# Shaping a helical minibinder against a Cyclobacterium ferritin/DPS protein

The starting design is a 64-residue, three-helix minibinder that lays its first and third helices against a helical face of its target, a ferritin/DPS domain-containing protein from Cyclobacterium.

Target sequence: MRPTETYLEYTDLSVKINIKIFQQLLADELVLYAKTLGASSRVITNKDDSITFFHDKIRMIEKALYIINNQIRKLNFNSQGTLKNRLQNANLNEFDTKSSDSEYFIRNLLDDHQLIIESIRKYLKDDFIYLNSNDSLNLIAEVLQLHIEMTWLLRDLLIKINYS

Starting binder: MTPEEAARLREVRAKLREILLKIIRARQNGAPDEVIDRYIAEYKEVSKGDALRSGWVERFLVEL

Here is the predicted structure of the unmutated complex.
């Protein structure tokens, strides 16, 4: 088989796998976004810092949503999903509706960030040859950095709540 | 936050993203652990704000 034909076949498979991975990421980011909005009205601290904290977190998640959705559109120009379709394969779960404890909401969000980070690690381990383009790896690195930073800030908030 | 503080934060975040890319590529290219450890040390040095001193972050970078 000629290298050009192999490249074209490999490129088609790479596009399908990239779309699947980024749709999975988008699904989880959408759940995280909705949960973070819900937590922003439910987590109580002694300072206005919690309002600024969640506002900044929401903007970071919106950035992740934006860059992931743009990549999906580049790969599939006609990709237009409903909210239900976009959420179909989410790994994240909604909050338990019975809880009102601030610590519960923060710990639950920490678990969500960890699940997203672990999902990315698995994609890199299993599918690197399909993700090995500048666009895909730059996107993945930016999303990882956002979640690493958000995770650290949530851990810091949990400490403040527990020792205040 | 001042415009100068915001610009510096963007620079730090850009550097951290670049180091993550180095770790990802080096890991996939089968680089020795010593090379990966040097990139992890670089990440920790650039991130010497309060936010990124957790042992959790180091473990994640090693496993990445």
């Amino acid at each position: 088989m000629r290298p050009t034909e192999t490249y074209l076949e490999y490129t088609d498979l790479s596009v399908k796998i990239n779309i699947k991975i980024f749709q999975q990421l988008l699904a989880d980011e959408l759940v995280l976004y909705a949960k973070t909005l819900g937590a922003s009205s439910r987590v109580i601290t002694n300072k206005d810092d919690s309002i600024t904290f969640f506002h900044d977190k929401i903007r970071m998640i919106e950035k992740a949503l934006y860059i992931i959705n743009n990549q999906i559109r580049k790969l599939n120009f006609n990709s237009q999903g409903t909210l239900k379709n976009r959420l179909q394969n989410a790994n994240l779960n909604e909050f338990d509706t019975k809880s009102s404890d601030s610590e519960y909401f923060i710990r639950n969000l920490l678990d969500d960030h960890q699940l997203i980070i672990e999902s990315i690690r698995k994609y890199l381990k299993d599918d690197f040859i399909y993700l090995n383009s500048n666009d895909s790896l730059n996107l993945i690195a930016e999303v990882l950095q956002l979640h690493i930073e958000m995770t650290w800030l949530l851990r810091d908030l949990l400490i403040k709540i527990n020792y205040s | 936050m001042t415009p100068e503080e915001a610009a510096r934060l963007r620079e730090v975040r850009a550097k951290l993203r670049e180091i993550l890319l180095k770790i990802i590529r080096a890991r996939q290219n089968g680089a020795p652990d010593e090379v990966i450890d040097r990139y992890i040390a670089e990440y920790k040095e650039v991130s010497k704000g309060d936010a990124l001193r957790s042992g959790w972050v180091e473990r994640f970078l090693v496993e990445l």

All structures and binding changes described here come from computation, and none has been measured.

On binder helix 1, Leu20 sits against target Leu144, Gln145 and Ile148, while Leu21 and Ile24 extend the nonpolar contact to target Leu137 and Leu124. Binder Arg13 and Arg17 form salt bridges with target Glu149 and Glu142. Helix 2 contributes Tyr43, which hydrogen-bonds to target Gln145, and helix 3 sets Trp56 and Phe60 against target Ile117.

Each trial edits the best design so far, called the parent, and is judged against it. Edited positions belong to the binder, and residues numbered above 100 always belong to the target.

## The charged rim and the nonpolar centre

Trial 1 puts lysine in place of Arg17, which pairs with target Glu142, and arginine in place of Glu63, which only grazes target Arg121. Predicted affinity rises, and both edits enter the parent. Lys17 trades the salt bridge for a hydrogen bond to target Asn138. Arg63 bridges to target Glu118 and lies against Arg121 despite their like charges. The new ion pair may explain the gain, although neither edit is tested alone.

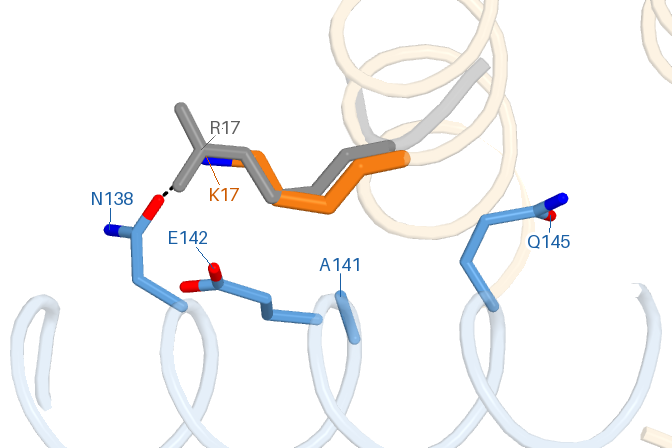
Lysine (orange) in place of Arg17 (gray), with target Asn138, Ala141, Glu142 and Gln145 in blue. Only one of the repeated predictions is pictured each time, with dashes for its possible hydrogen bonds; some don't hold up in repeat predictions, and the text doesn't count them.

Trial 2 puts glutamate in place of Arg13, the partner of target Glu149, and methionine in place of Leu20, which rests on Leu144, Gln145 and Ile148. Predicted affinity falls steeply, and the parent stands. The variant cannot be placed reliably on the target. Glutamate would probably repel Glu149, and flexible methionine may fit the centre less well than branched leucine.

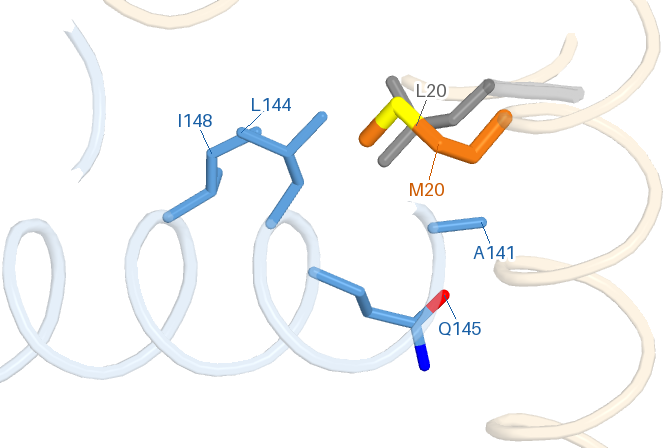
Methionine in place of Leu20, beside target Ala141, Leu144, Gln145 and Ile148.

Trial 3 tests tyrosine in place of Ile24, which touches target Leu124, with tryptophan in place of Arg63, which pairs with Glu118. The combination is predicted to be very harmful and is discarded. No dependable binding arrangement emerges, so crowding at position 24 and loss of the ion pair are only possible causes.

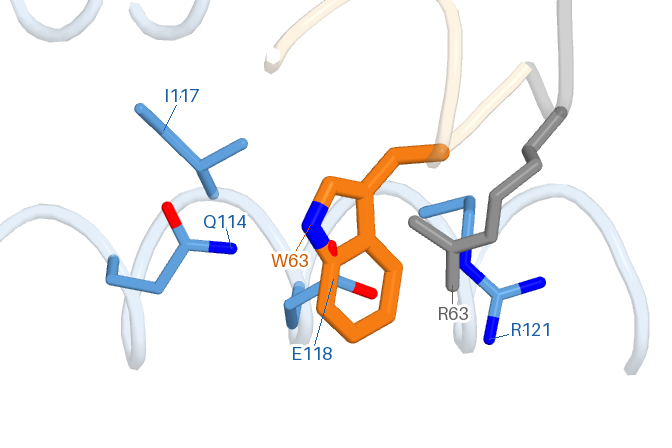
Tryptophan in place of Arg63, overlaid on the parent's pose near target Glu118 and Arg121.

## Helix 3 and the neighbouring face of helix 1

Trial 4 puts histidine in place of Gln28, which touches target Phe128 and hydrogen-bonds to the Leu124 backbone. It also puts glutamate in place of Trp56, which covers target Ile117, Ile148, Thr151 and Arg155. The pair is predicted to be harmless but brings no clear gain, so the parent stays. His28 lies against Leu124 and Phe128, Glu56 forms a salt bridge with Arg155, and binder Tyr43 and Val57 leave target Trp152. The new contacts may offset the missing tryptophan ring.

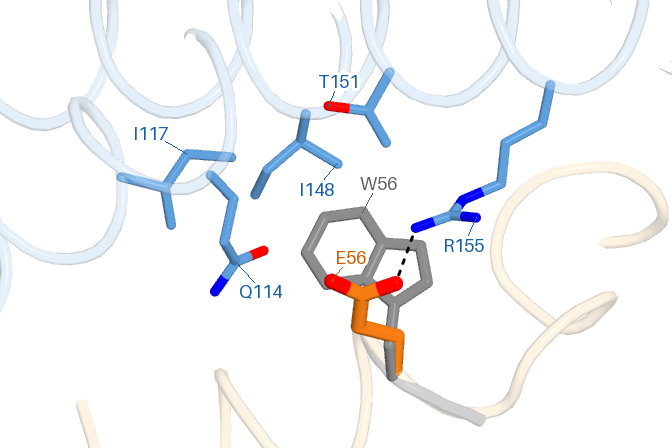
Glutamate in place of Trp56, with target Ile117, Ile148, Thr151 and Arg155.

Trial 5 introduces phenylalanine in place of Leu16, which contacts target Gln145 and Trp152, and isoleucine in place of Leu64, which contacts Leu144. The modelled interface deteriorates sharply, and neither edit is kept. The binder shifts, bringing Phe16 onto Leu144 and Ile148 and leaving Ile64 almost out of contact. Binder Leu20 loses Gln145. The larger ring may be forcing a poorer alignment of the helices.

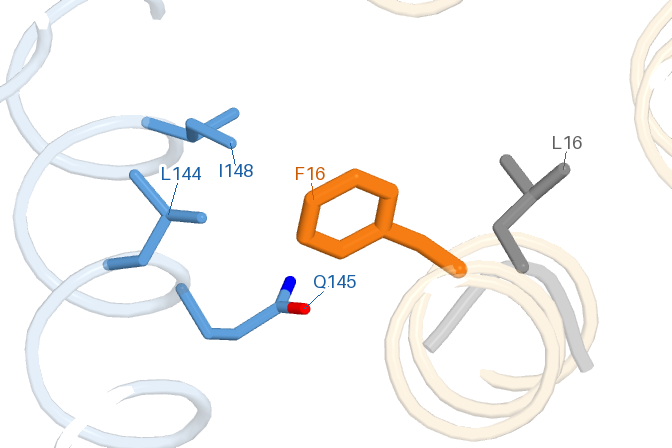
Phenylalanine in place of Leu16 near target Leu144, Gln145 and Ile148, with the parent overlaid on the new pose.

Trial 6 puts glutamate in place of Gln28, the hydrogen-bond partner of the target Leu124 backbone, and leucine in place of Arg63, the partner of Glu118. Predicted affinity falls far below that of the parent, which is retained. The variant's pose is uncertain, but chemistry suggests a reason: charged glutamate cannot donate a hydrogen bond as glutamine can, and leucine cannot form a salt bridge.

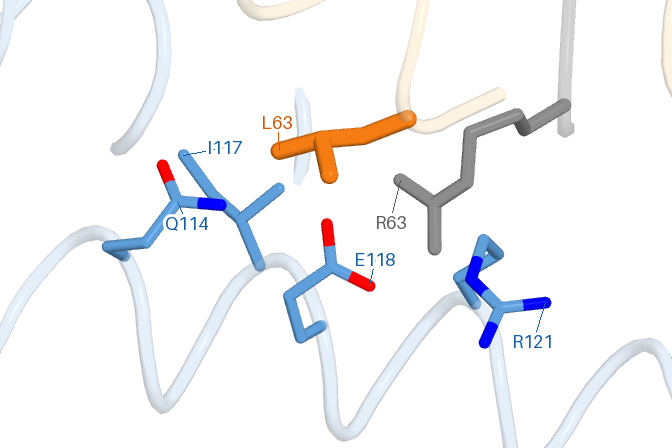
Leucine in place of Arg63, overlaid on the parent's pose beside target Ile117, Glu118 and Arg121.

Trial 7 returns to histidine in place of Gln28, next to target Leu124 and Phe128, now with tyrosine in place of Phe60, which lies against Ile117, Arg121 and Leu144. The modelled interface improves, and this variant becomes the parent. Tyr60 keeps the ring contacts and adds a hydrogen bond to the Ile117 backbone. His28 rests on Leu124 and Phe128, and binder Trp56 now reaches target Gln114. Adding a polar bond without sacrificing packing is a plausible benefit, though His28 may share the credit.

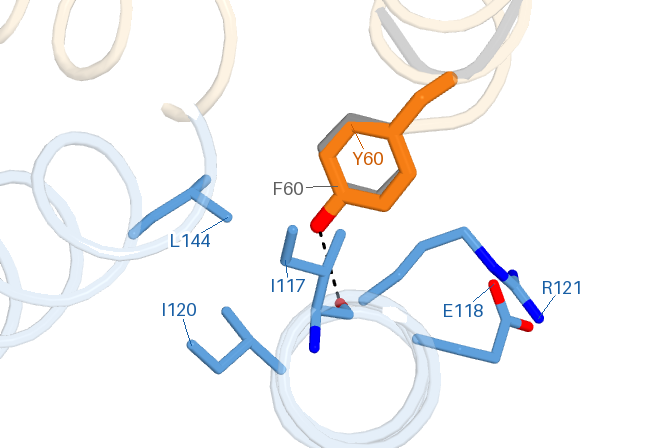
Tyrosine in place of Phe60, among target Ile117, Ile120, Arg121 and Leu144.

## The patch around target Trp152

Trial 8 puts histidine in place of Asp50, in the loop before helix 3, and aspartate in place of Val57. Both original residues touch target Trp152. The edits are predicted to be harmful and are dropped. His50 keeps that contact and hydrogen-bonds to Glu149, while Asp57 turns to Arg155. Binder Trp56 moves from Gln114, Ile117 and Ile148 to Trp152, a rearrangement that may cost more than the new bond supplies.

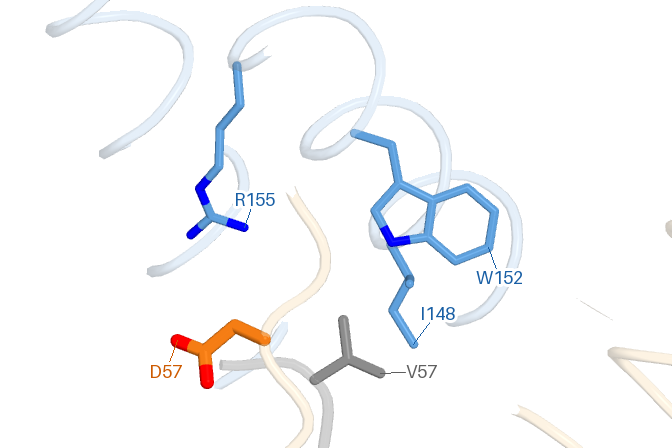
Aspartate in place of Val57, with target Ile148, Trp152 and Arg155.

Trial 9 combines asparagine in place of Leu52, a loop residue without a lasting target contact, with aspartate in place of Val57, the neighbour of Trp152. Predicted affinity falls, leaving the parent unchanged. Asn52 stays clear of the target, and Asp57 forms a salt bridge with Arg155. Binder Trp56 abandons the same surface as before, and the ion pair apparently does not compensate.

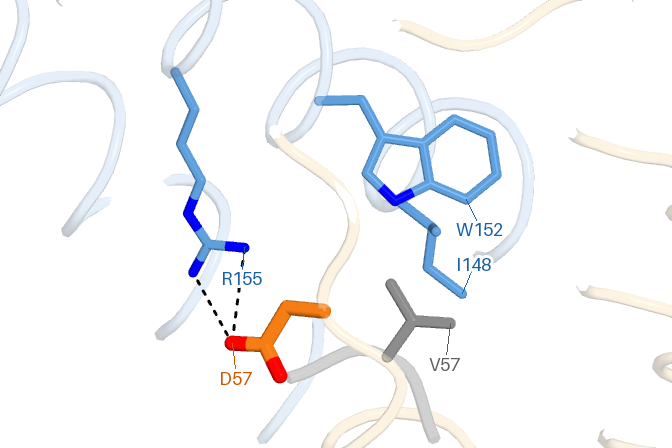
Aspartate in place of Val57, beside target Ile148, Trp152 and Arg155.

Trial 10 pairs arginine in place of Ala6, which lies outside the interface, with aspartate in place of Val57 at target Trp152. The modelled interface deteriorates, and the variant is set aside. Arg6 finds no partner, Asp57 bridges to Arg155, Trp56 loses Gln114 and Ile117, and Tyr60 exchanges its bond to the Ile117 backbone for one to Gln114. Three losses with different companion edits point to Asp57, probably because a short, charged side chain suits this nonpolar patch poorly.

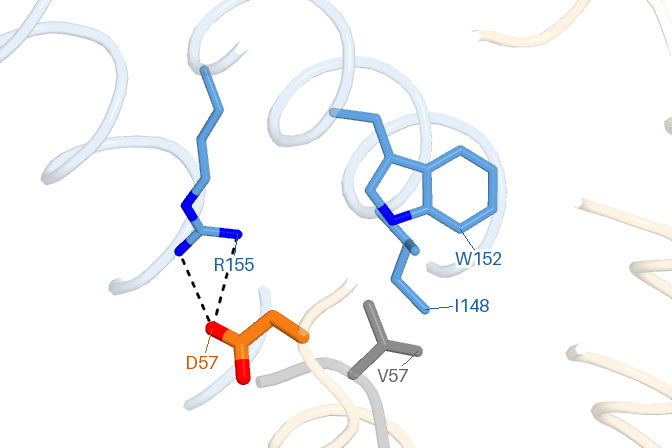
Target Ile148, Trp152 and Arg155 around aspartate in place of binder Val57.

## Along helix 1 and out to the margins

Trial 11 puts lysine in place of Arg13, which touches target Leu146 and pairs with Glu149, and glycine in place of Arg63, which pairs with Glu118. Predicted affinity falls, so both arginines stay. Lys13 preserves its salt bridge but loses Leu146, while Gly63 loses Glu118 and scarcely reaches Arg121. Either loss could matter, and glycine may also loosen the end of helix 3.

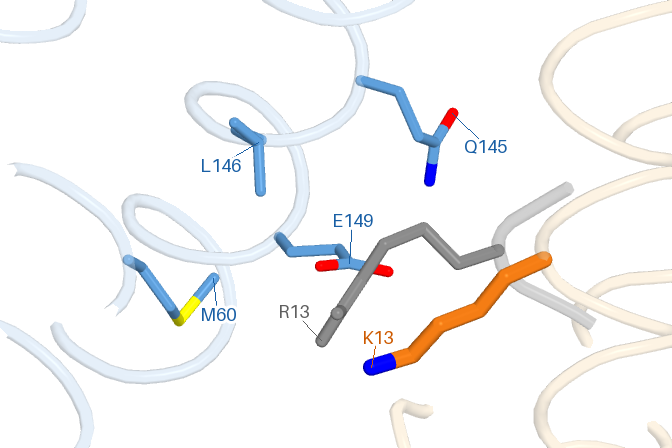
Lysine in place of Arg13, with the target's Met60, Gln145, Leu146 and Glu149.

Trial 12 tests isoleucine in place of Leu9, which just brushes target Glu149, and tyrosine in place of Leu20, seated on Leu144, Gln145 and Ile148. The pair is predicted to be severely harmful and is rejected. There is no trustworthy pose to inspect. Tyr20 is the likelier cause, since it brings a bulky ring and a hydroxyl to the middle of the interface.

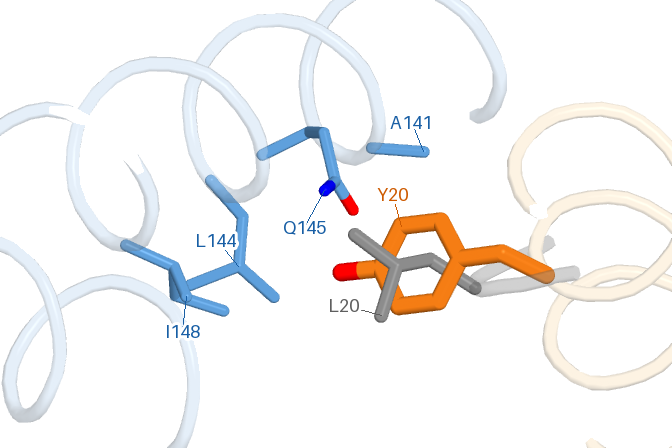
Tyrosine in place of Leu20, near target Ala141, Leu144, Gln145 and Ile148.

Trial 13 puts asparagine in place of Leu52 and aspartate in place of Glu58, neither of which consistently touches the target. The edits are predicted to be harmless, though they are not adopted. Asn52 picks up a contact with target Ile159, and Asp58 makes none. This apparent tolerance of Asn52 strengthens the case against Asp57 in trial 9.

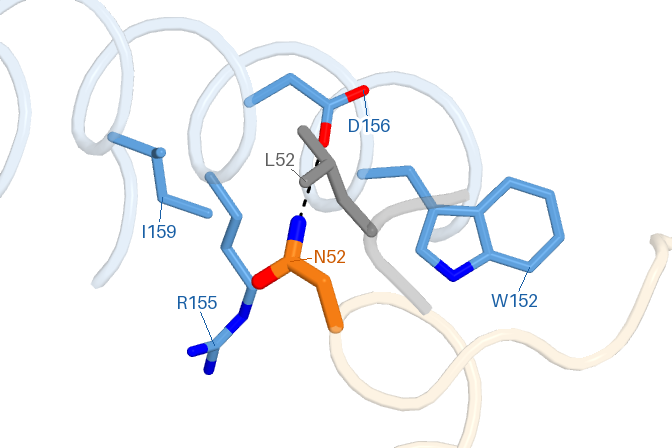
Asparagine in place of Leu52, with target Trp152, Arg155, Asp156 and Ile159.

Trial 14 introduces phenylalanine in place of His28, which rests on target Leu124 and Phe128, and tyrosine in place of Val57, which rests on Trp152. The modelled interface deteriorates, and the parent holds. Phe28 adds a contact with Lys125, but Tyr57 moves to Ile148, and binder Leu16 loses Gln145 and Trp152. Like aspartate, tyrosine may be unable to reproduce valine's fit, although Phe28 could also contribute.

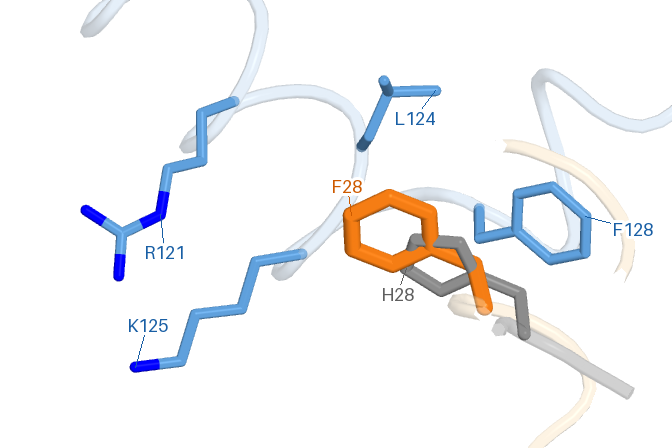
Phenylalanine in place of His28, beside target Arg121, Leu124, Lys125 and Phe128.

Trial 15 puts phenylalanine in place of Leu20, at target Leu144, Gln145 and Ile148, and asparagine in place of Arg25, which hydrogen-bonds to Asn134. Predicted affinity falls sharply, and both edits are discarded. The binder's placement becomes uncertain, as it does in each trial that replaces Leu20. That pattern suggests a need for leucine's shape, though the shorter Asn25 may also fail to reach Asn134.

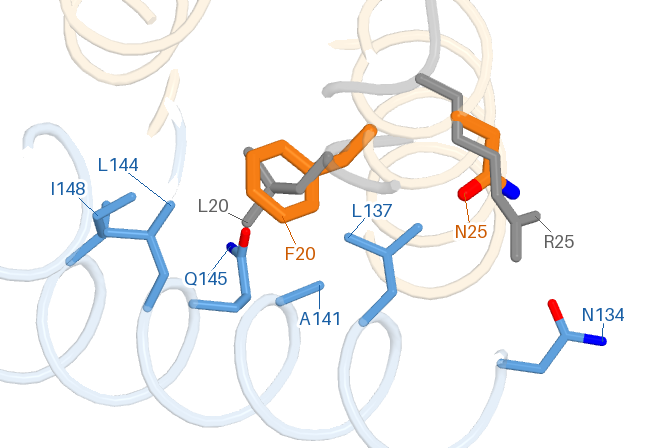
Phenylalanine in place of Leu20 and asparagine in place of Arg25, with target Asn134, Leu137, Leu144 and Ile148.

Trial 16 tests isoleucine in place of His28, against target Leu124 and Phe128, with leucine in place of Trp56, which hydrogen-bonds to Gln114 and covers Ile117, Ile148 and Thr151. The modelled interface deteriorates greatly, and the parent is kept. Ile28 exchanges Leu124 for Leu137, and Leu56 reaches only Thr151. Leucine gives up the broad ring without the salt bridge that glutamate gains in trial 4, which may explain the difference, but Ile28 cannot be excluded.

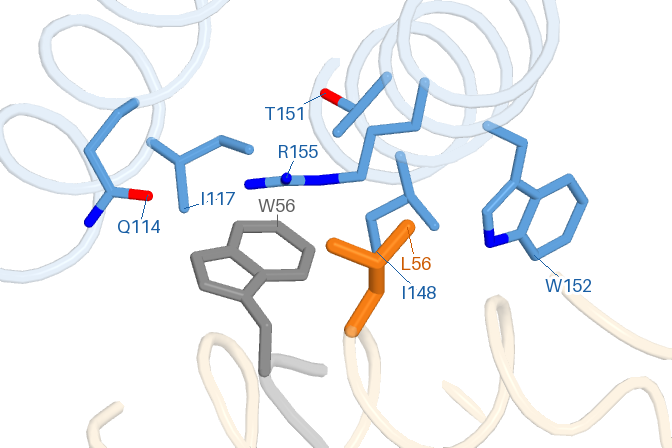
Leucine in place of Trp56, among target Gln114, Ile117, Ile148 and Thr151.

## The interface as a whole

The best design comes from trial 7. It carries lysine in place of Arg17, histidine in place of Gln28, tyrosine in place of Phe60 and arginine in place of Glu63. Its interface is predicted with confidence, and its predicted affinity is far above that of the start.

Final binder: MTPEEAARLREVRAKLKEILLKIIRARHNGAPDEVIDRYIAEYKEVSKGDALRSGWVERYLVRL

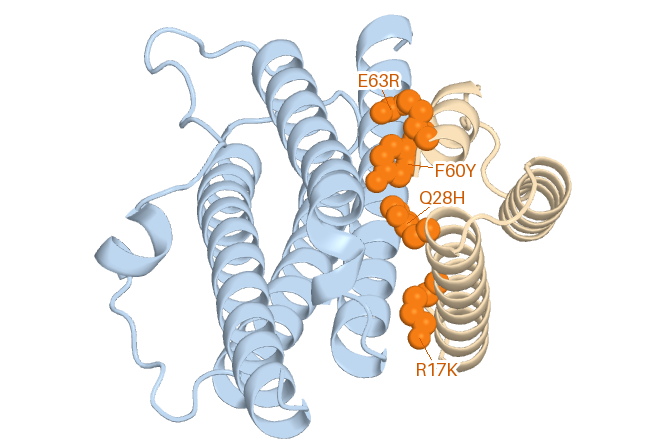
The final complex, with the target in pale blue, the binder in pale orange and side chains that differ from the start as orange spheres.

The predictions favor branched, nonpolar side chains along binder helix 1: Leu20 against target Leu144, Gln145 and Ile148, flanked by Leu16, Leu21 and Ile24. On helix 3 they favor compact Val57 against target Trp152, and Tyr60, which both covers Ile117 and bonds to its backbone. Position 56 suits a broad tryptophan ring, although glutamate paired with target Arg155 is tolerated when introduced with His28.

At the rim they favor Arg13 and Arg63 opposite target Glu149 and Glu118, hydrogen-bond donors at 17 and 25 for target Asn138 and Asn134, and histidine at 28 against target Leu124 and Phe128.

They disfavor aromatic rings at 16, 20 and 24, methionine at 20, leucine at 56, and loss of the arginine at 13 or 63, though each of these warnings rests on paired edits. The best-supported warning is against aspartate at 57, where even a new salt bridge does not appear to repay the packing lost around it.